# Editing a minibinder against the tail assembly chaperone gp38

The target, tail assembly chaperone gp38 from Enterobacterales: MKFVNAKIYRPNERKFGEDAIYFISADGEDWYDSYGKFSQQYKLCIEPDSGVVRSVSEDAGRLYPAGFTVVEVDQLPDGFSIDGNWCYADGHVIKRMPTQEELIAQAERQKQTLLTAAANAIAPLQDAVDIGDATPEEVARLQDWKAFRVAVSRVNTAEVPVLFPNIPENR

The starting minibinder, 65 residues long: MLTKIEKKQLKRLVKDKEQRSAFKSFLERVKDKKPITKSALEELRKLAEKYGFDFKDFLIFLAGQ

Co-folded model of the target and the binder:
Amino acid sequence: MKFVNAKIYRPNERKFGEDAIYFISADGEDWYDSYGKFSQQYKLCIEPDSGVVRSVSEDAGRLYPAGFTVVEVDQLPDGFSIDGNWCYADGHVIKRMPTQEELIAQAERQKQTLLTAAANAIAPLQDAVDIGDATPEEVARLQDWKAFRVAVSRVNTAEVPVLFPNIPENR
Amino acid sequence: MLTKIEKKQLKRLVKDKEQRSAFKSFLERVKDKKPITKSALEELRKLAEKYGFDFKDFLIFLAGQ
Repeated sequence: MKFVNAKIYRPNERKFGEDAIYFISADGEDWYDSYGKFSQQYKLCIEPDSGVVRSVSEDAGRLYPAGFTVVEVDQLPDGFSIDGNWCYADGHVIKRMPTQEELIAQAERQKQTLLTAAANAIAPLQDAVDIGDATPEEVARLQDWKAFRVAVSRVNTAEVPVLFPNIPENR
Repeated sequence: MLTKIEKKQLKRLVKDKEQRSAFKSFLERVKDKKPITKSALEELRKLAEKYGFDFKDFLIFLAGQ
């Protein structure tokens, strides 16, 4: 069973009320009516064009289907994970290799995520220092996050695979 | 798609006591097979924006937890 190209929509009959979010397939099927149609162990959200597996659940109700096709399989290959290296083809999950362009884009997204994480960690620590209220531990953490942010900003994402510095956290 | 680092960061945020109630409410609704509400998604959209996650990837990850 497949739930093809799911999108958010507003049905005429809103069984779960006005505030609920509803999904429709390209074939006009409602998502909540489709739960009983799956019969295999694993349900997968896949990219419609490439087949790349983006999420998996044994319970279709746990998936967020918008923007995907939902398919099913009884088996997953050894080493399977949600890492962009697996796609659905003809009833099976198979290994794929990302293109160099995809690897560069992934590295660029990771760089931005780390810069955002650093900015969020730095802001309150910097405020504590600026008002003269920082503890010695807060000053040390601020220095660690700033050093991390500088190191991340210098990573060249055009040279894949990239190695990012470790997030400064108490481990 | 969320990176390995983003997945690790998000798992830590789900356990953070300040943010735990928003994530817990969403995860319990998904577990109970209840429809996700517009108000719940808007709260999660604000969290995703705060931490720089792609919203679609963020929701997919949370729903799979």

The site on gp38 combines hydrophobic side chains, including Ile21, Tyr64, Phe68 and Ile82, with charged ones such as Asp19, Arg54, Asp59 and Arg62. A target helix carrying Arg109, Thr113 and Leu114 meets the binder's N-terminal end. All structures and binding outcomes here come from computational prediction, not measurement.

## The binder's central loop and N-terminal end

Would Ile36Glu compromise the binder's hold? Yes, severely, the prediction says. Ile36, in the loop between binder helices 2 and 3, forms a backbone hydrogen bond with target Ile21 and rests against target Tyr64. With glutamate, no reliable bound arrangement emerges, probably because a charge is costly to bury against these hydrophobic residues.

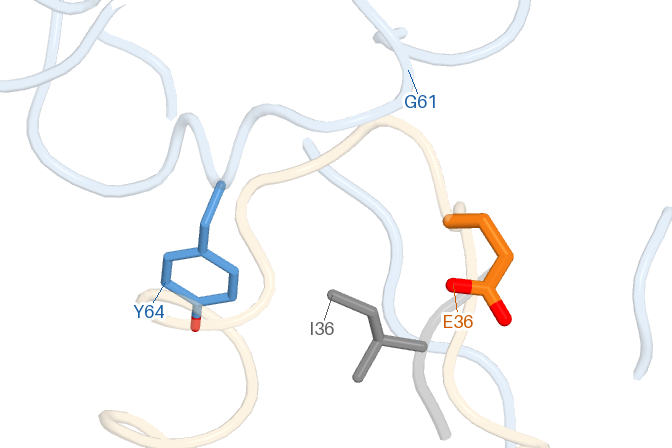
Ile36Glu laid onto the earlier pose, with the old side chain gray, the new one orange, and target Gly61 and Tyr64 blue. Here and below, any dashes link polar atoms that lie close in one sampled model; a bond that most other predictions lack is treated as absent in the text.

Is Met1Phe + Lys31Glu a stronger or weaker binder than the starting design? Weaker, by prediction. Binder Met1 nestles among target Arg54, Ile82, Asp83 and Gly84, whereas phenylalanine only grazes target Arg62. Position 31 loses its faint touch on that arginine, the binder shifts, and its Thr3 and Glu6 leave the target helix. A rigid ring may fit poorly where flexible methionine sat, though either edit could be responsible.

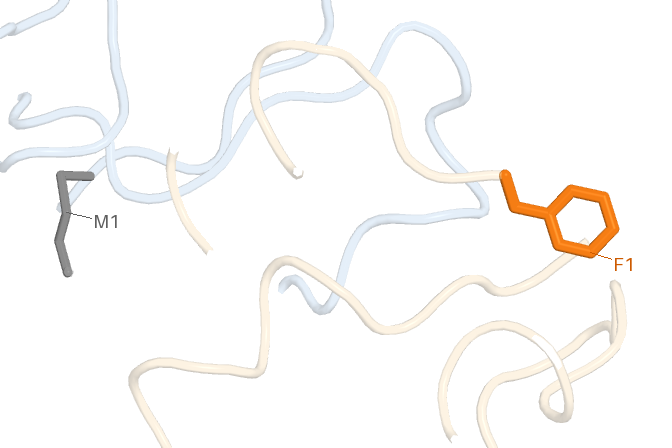
Met1Phe, with the old binder laid onto the new pose and no target residue near enough to draw.

Is Arg12Lys positive, negative or null for affinity? Null, in the model. Neither side chain at this helix 1 position keeps a contact with gp38, and the charge is preserved. The starting design stays.

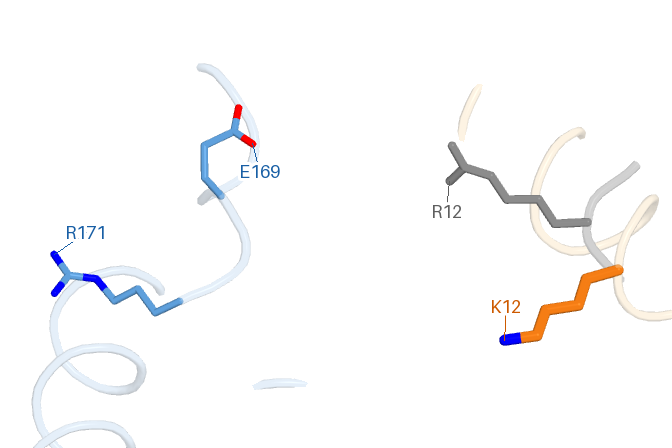
Arg12Lys with target Glu169 and Arg171.

Should we expect Leu10Ile to leave binding intact, or change it? Expect a change for the better. Neither residue, also in helix 1, engages the target steadily. Elsewhere, binder Ile60 trades target Ser55 for Tyr64, and binder Pro35 loses target Ala20. The branched side chain may adjust the binder's own packing, but that is an inference. This mutant becomes the best design so far.

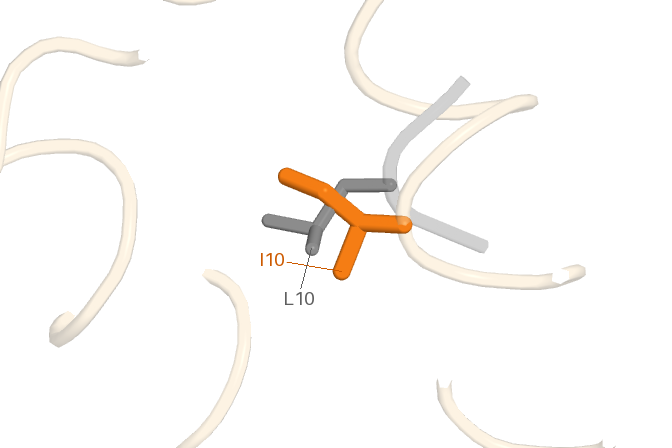
Leu10Ile, with no target residue near enough to draw.

## Along the binder's helices

Would Leu41Tyr + Ile60Gln loosen the hold? Yes, it is predicted to. In helix 3, Tyr41 keeps leucine's contact with target Ile21 and adds Tyr64. In helix 4, Ile60 lies against target Arg54, Tyr64 and Phe68, while glutamine reaches only Ser55. Losing hydrophobic cover over those rings is a plausible cost, although the edits are not separated.

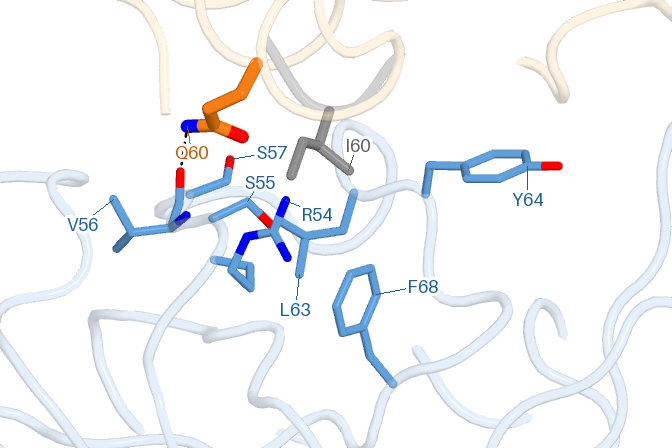
Ile60Gln with target Arg54, Ser55, Val56, Ser57, Leu63, Tyr64 and Phe68.

Is Lys7Met stronger or weaker than the best design so far? Far weaker, as modelled. Binder Lys7 donates a hydrogen bond to the backbone of target Ile82. Methionine has similar reach but no amino group, and the mutant cannot be placed with confidence, suggesting that the charged tip matters.

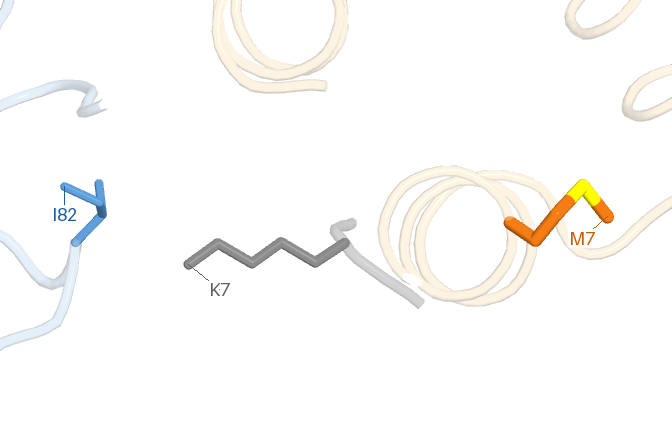
Lys7Met laid onto the earlier pose, with target Ile82.

How does Leu2Ala + Lys7Ile rate for affinity? Strongly negative, in the prediction. Binder Leu2 only brushes target Arg109, while isoleucine at position 7 again removes the hydrogen bond to target Ile82. No convincing complex forms in the model. Losing lysine could be enough to explain this, though Leu2Ala may contribute.

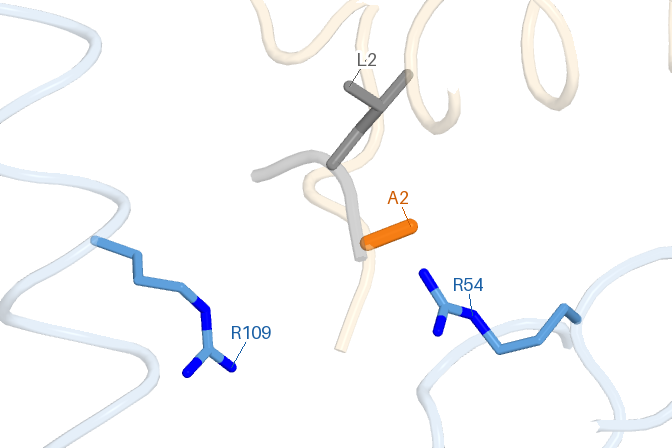
Leu2Ala with target Arg54 and Arg109.

Does Lys31Arg leave binding intact, or change it? It changes predicted binding for the better. Both residues, in helix 2, only skim target Arg62, so the contacts do not explain the gain. Arg31 joins Ile10 in the best design so far.

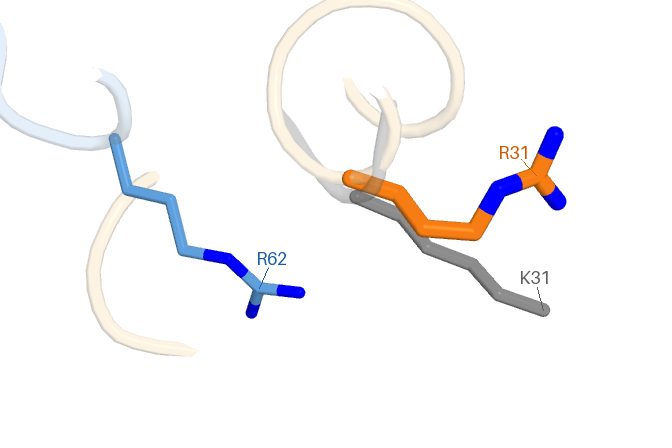
Lys31Arg with target Arg62.

Would Lys11Arg compromise the hold? Unlikely; the computed hold stays about the same. This helix 1 position keeps its charge and has no lasting target partner either way. The edit is not kept.

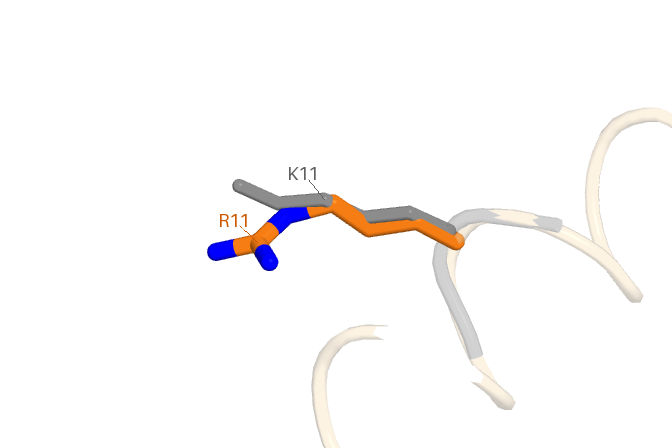
Lys11Arg, with no target residue near enough to draw.

Does Glu6Leu make a stronger or weaker binder? Weaker, the model suggests. Leucine still touches target Thr113, as glutamate does, but binder Ile5 loses target Thr113 and Leu114, and the backbone of binder Met1 loses its hydrogen bond to target Arg109. Glutamate may help seat helix 1 beside this polar, positively charged stretch.

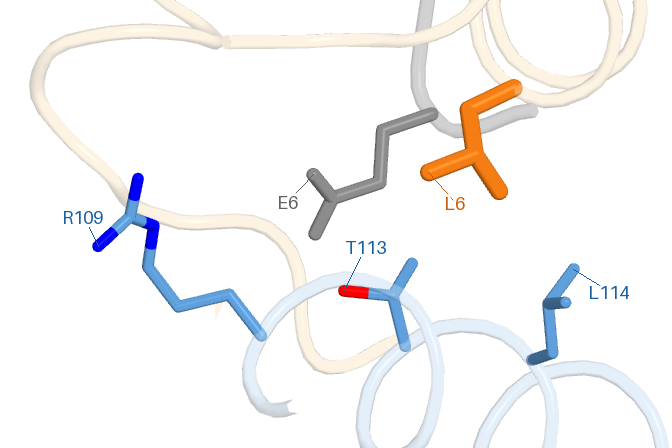
Glu6Leu with target Arg109, Thr113 and Leu114.

## Around target Ile21, Arg62 and Tyr64

Is Gln19Thr + Lys38Glu positive, negative or null for affinity? Positive, by prediction. Binder position 19 has no stable target contact before or after. At the start of helix 3, Glu38 gives up lysine's hydrogen bond to the backbone of target Glu18, keeps the contacts with target Asp19 and Ile21, and gains a salt bridge to target Arg10. That charge pairing is the likelier explanation, but neither edit is tested alone. Both are carried forward.

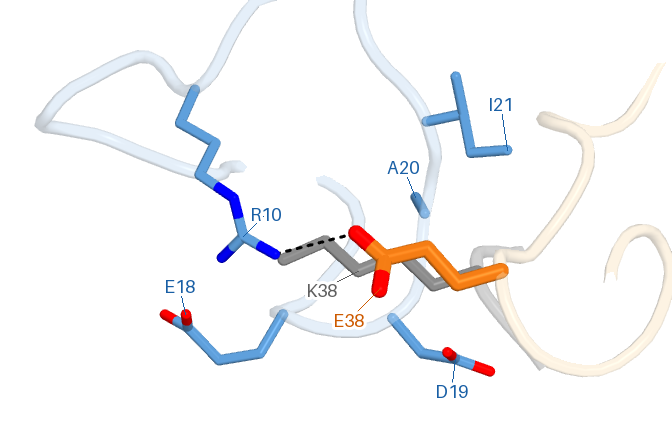
Lys38Glu with target Arg10, Glu18, Asp19, Ala20 and Ile21.

Should we expect Val30Ile + Ile60Val to alter binding? No, expect it to stay about the same. Binder position 30 still leans on target Arg62, and position 60 on target Arg54 and Phe68. Both remain branched and hydrophobic, which may be why the pair is tolerated. The best design so far is unchanged.

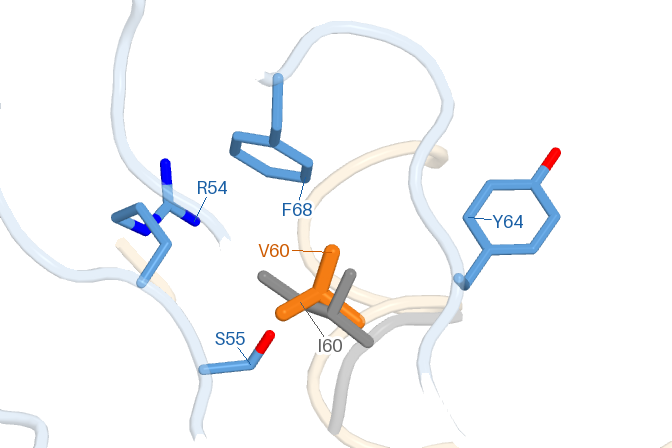
Ile60Val with target Arg54, Ser55, Tyr64 and Phe68.

Would Met1Phe + Ile5Gln + Ile36Thr + Asp54Thr compromise the hold? Yes, the predicted loss is large. No dependable placement remains, so only the old contacts offer clues. Binder Met1 fits beside target Ile82, Ile5 meets target Thr113, Leu114 and Ile167, Ile36 pairs with the backbone of target Ile21, and Asp54 grazes target Arg109. Turning both isoleucines polar while replacing methionine may disturb several anchors at once.

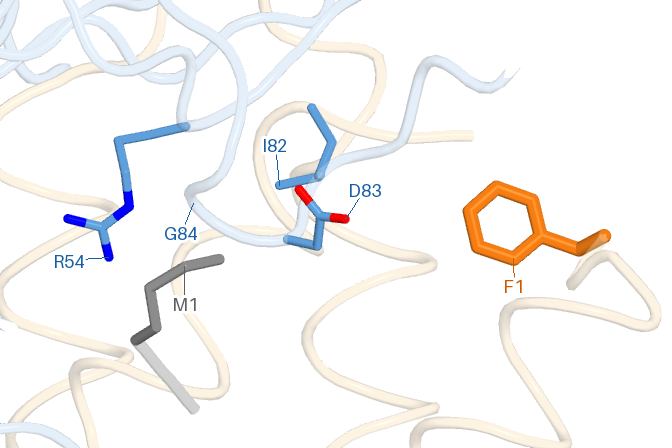
Met1Phe laid onto the earlier pose, with target Arg54, Ile82, Asp83 and Gly84.

Is Val30Ile + Lys34Glu + Ile36Val + Gly64Gln stronger or weaker than the best design so far? Stronger, as computed. Where glycine had no steady partner, binder Gln64 lies against target Ser55, Val56 and Ile82, hydrogen bonding to Ser55 and the Val56 backbone. Binder Val36 retains the backbone bond to target Ile21 and adds packing against Ile21 and Tyr64. Position 30 stays on target Arg62, and position 34 remains unengaged. Glutamine's added reach is an appealing explanation, but credit belongs to the group, and all four edits are kept.

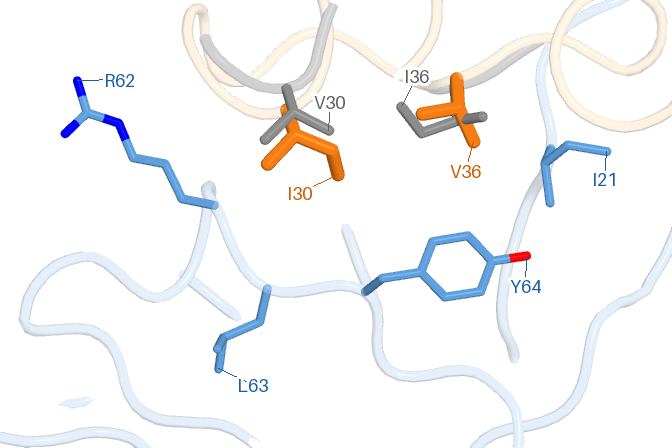
Ile36Val and Val30Ile with target Ile21, Arg62, Leu63 and Tyr64.

## The central loop and target Asp59

How does Gln9Ser + Lys33Ser + Thr37Ser + Leu41Tyr rate for affinity? Strongly negative, in the model. Binder Lys33 forms a salt bridge with target Asp59 and stretches along Gly61 and Arg62; serine hydrogen bonds to Asp59 but loses the charge pairing and the Arg62 contact. Binder Ser37 only brushes target Asp19, where threonine sat snugly, and position 9 loses a faint touch on target Thr113. Binder Tyr41 adds target Tyr64, again in a losing mutant. The missing salt bridge is one plausible cause among several.

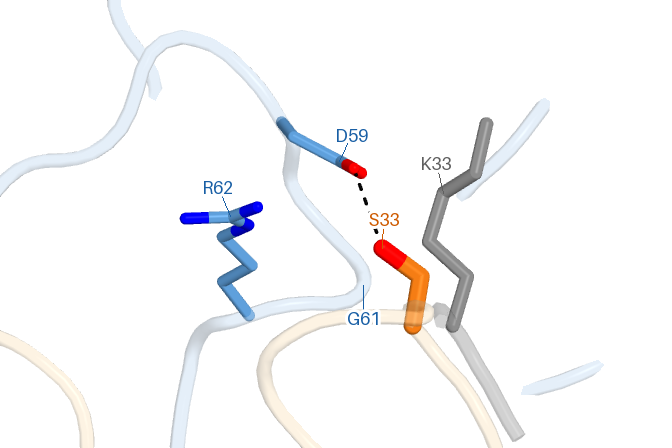
Lys33Ser with target Asp59, Gly61 and Arg62.

Should Glu6Lys + Lys33Tyr leave binding intact? No, predicted binding becomes far worse. Binder Tyr33 keeps lysine's neighbors and hydrogen bonds to target Asp59, but cannot form the salt bridge. Binder Lys6 loses glutamate's hydrogen bond and packing with target Thr113, and may be repelled by target Arg109. Either change in charge could be costly.

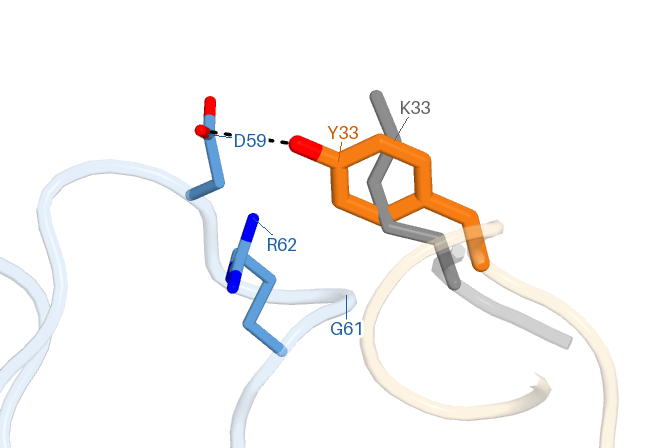
Lys33Tyr with target Asp59, Gly61 and Arg62.

Would Met1Asp + Val36Lys + Asp57Phe + Leu59Phe compromise the hold? Yes, the modelled hold suffers badly. Charges replace binder Met1 and Val36, which rest on target Ile82 and Tyr64 respectively. Phe57 cannot make aspartate's salt bridges to target Arg54 and Arg109, and Phe59 adds bulk where leucine meets target Tyr64. With no trustworthy bound structure, the blame cannot be divided.

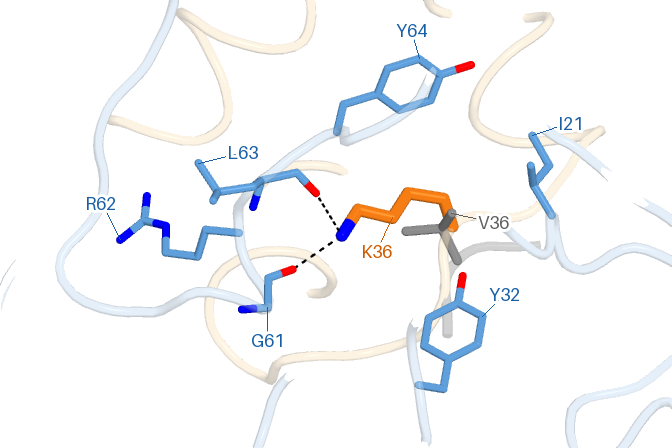
Val36Lys with target Ile21, Tyr32, Gly61, Arg62, Leu63 and Tyr64.

## The whole interface

The best design overall carries Leu10Ile + Gln19Thr + Val30Ile + Lys31Arg + Lys34Glu + Ile36Val + Lys38Glu + Gly64Gln. It is predicted to bind far better than the start, with a confidently modelled interface.

Its sequence: MLTKIEKKQIKRLVKDKETRSAFKSFLERIRDKEPVTESALEELRKLAEKYGFDFKDFLIFLAQQ

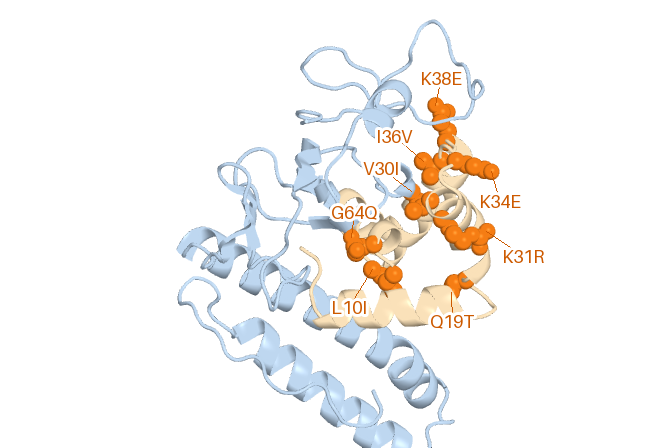
The final complex, with the target pale blue, the binder pale orange and side chains that differ from the start as orange spheres.

What does gp38 want from a binder? The predictions favor aliphatic side chains at binder positions 36, 41, 59 and 60, covering target Ile21, Tyr64 and Phe68, while the backbones of positions 36 and 38 pair with target Ile21 and Asp19. At the N-terminal end, they favor binder Met1 beside target Ile82 and binder Ile5 against target Leu114.

Around these, they favor matched polar partners: binder Glu6 with target Thr113, binder Lys33 with target Asp59, binder Asp57 with target Arg54 and Arg109, and binder Gln64 with target Ser55 and Val56. Binder Lys7 appears worth keeping, although its hydrogen bond is absent from the final model. The case for binder Glu38 is less certain, since it ends up near the like-charged target Asp19 without its earlier salt bridge. Binder Ile10 and Arg31 each help for reasons the contacts leave unclear.

The predictions argue most directly against glutamate at binder position 36 and hydrophobic replacements at 6 and 7. On the weaker evidence of combined edits, they also disfavor replacing Met1, removing the charge at 33 or 57, placing tyrosine at 41, and putting polar side chains at 5, 36 or 60.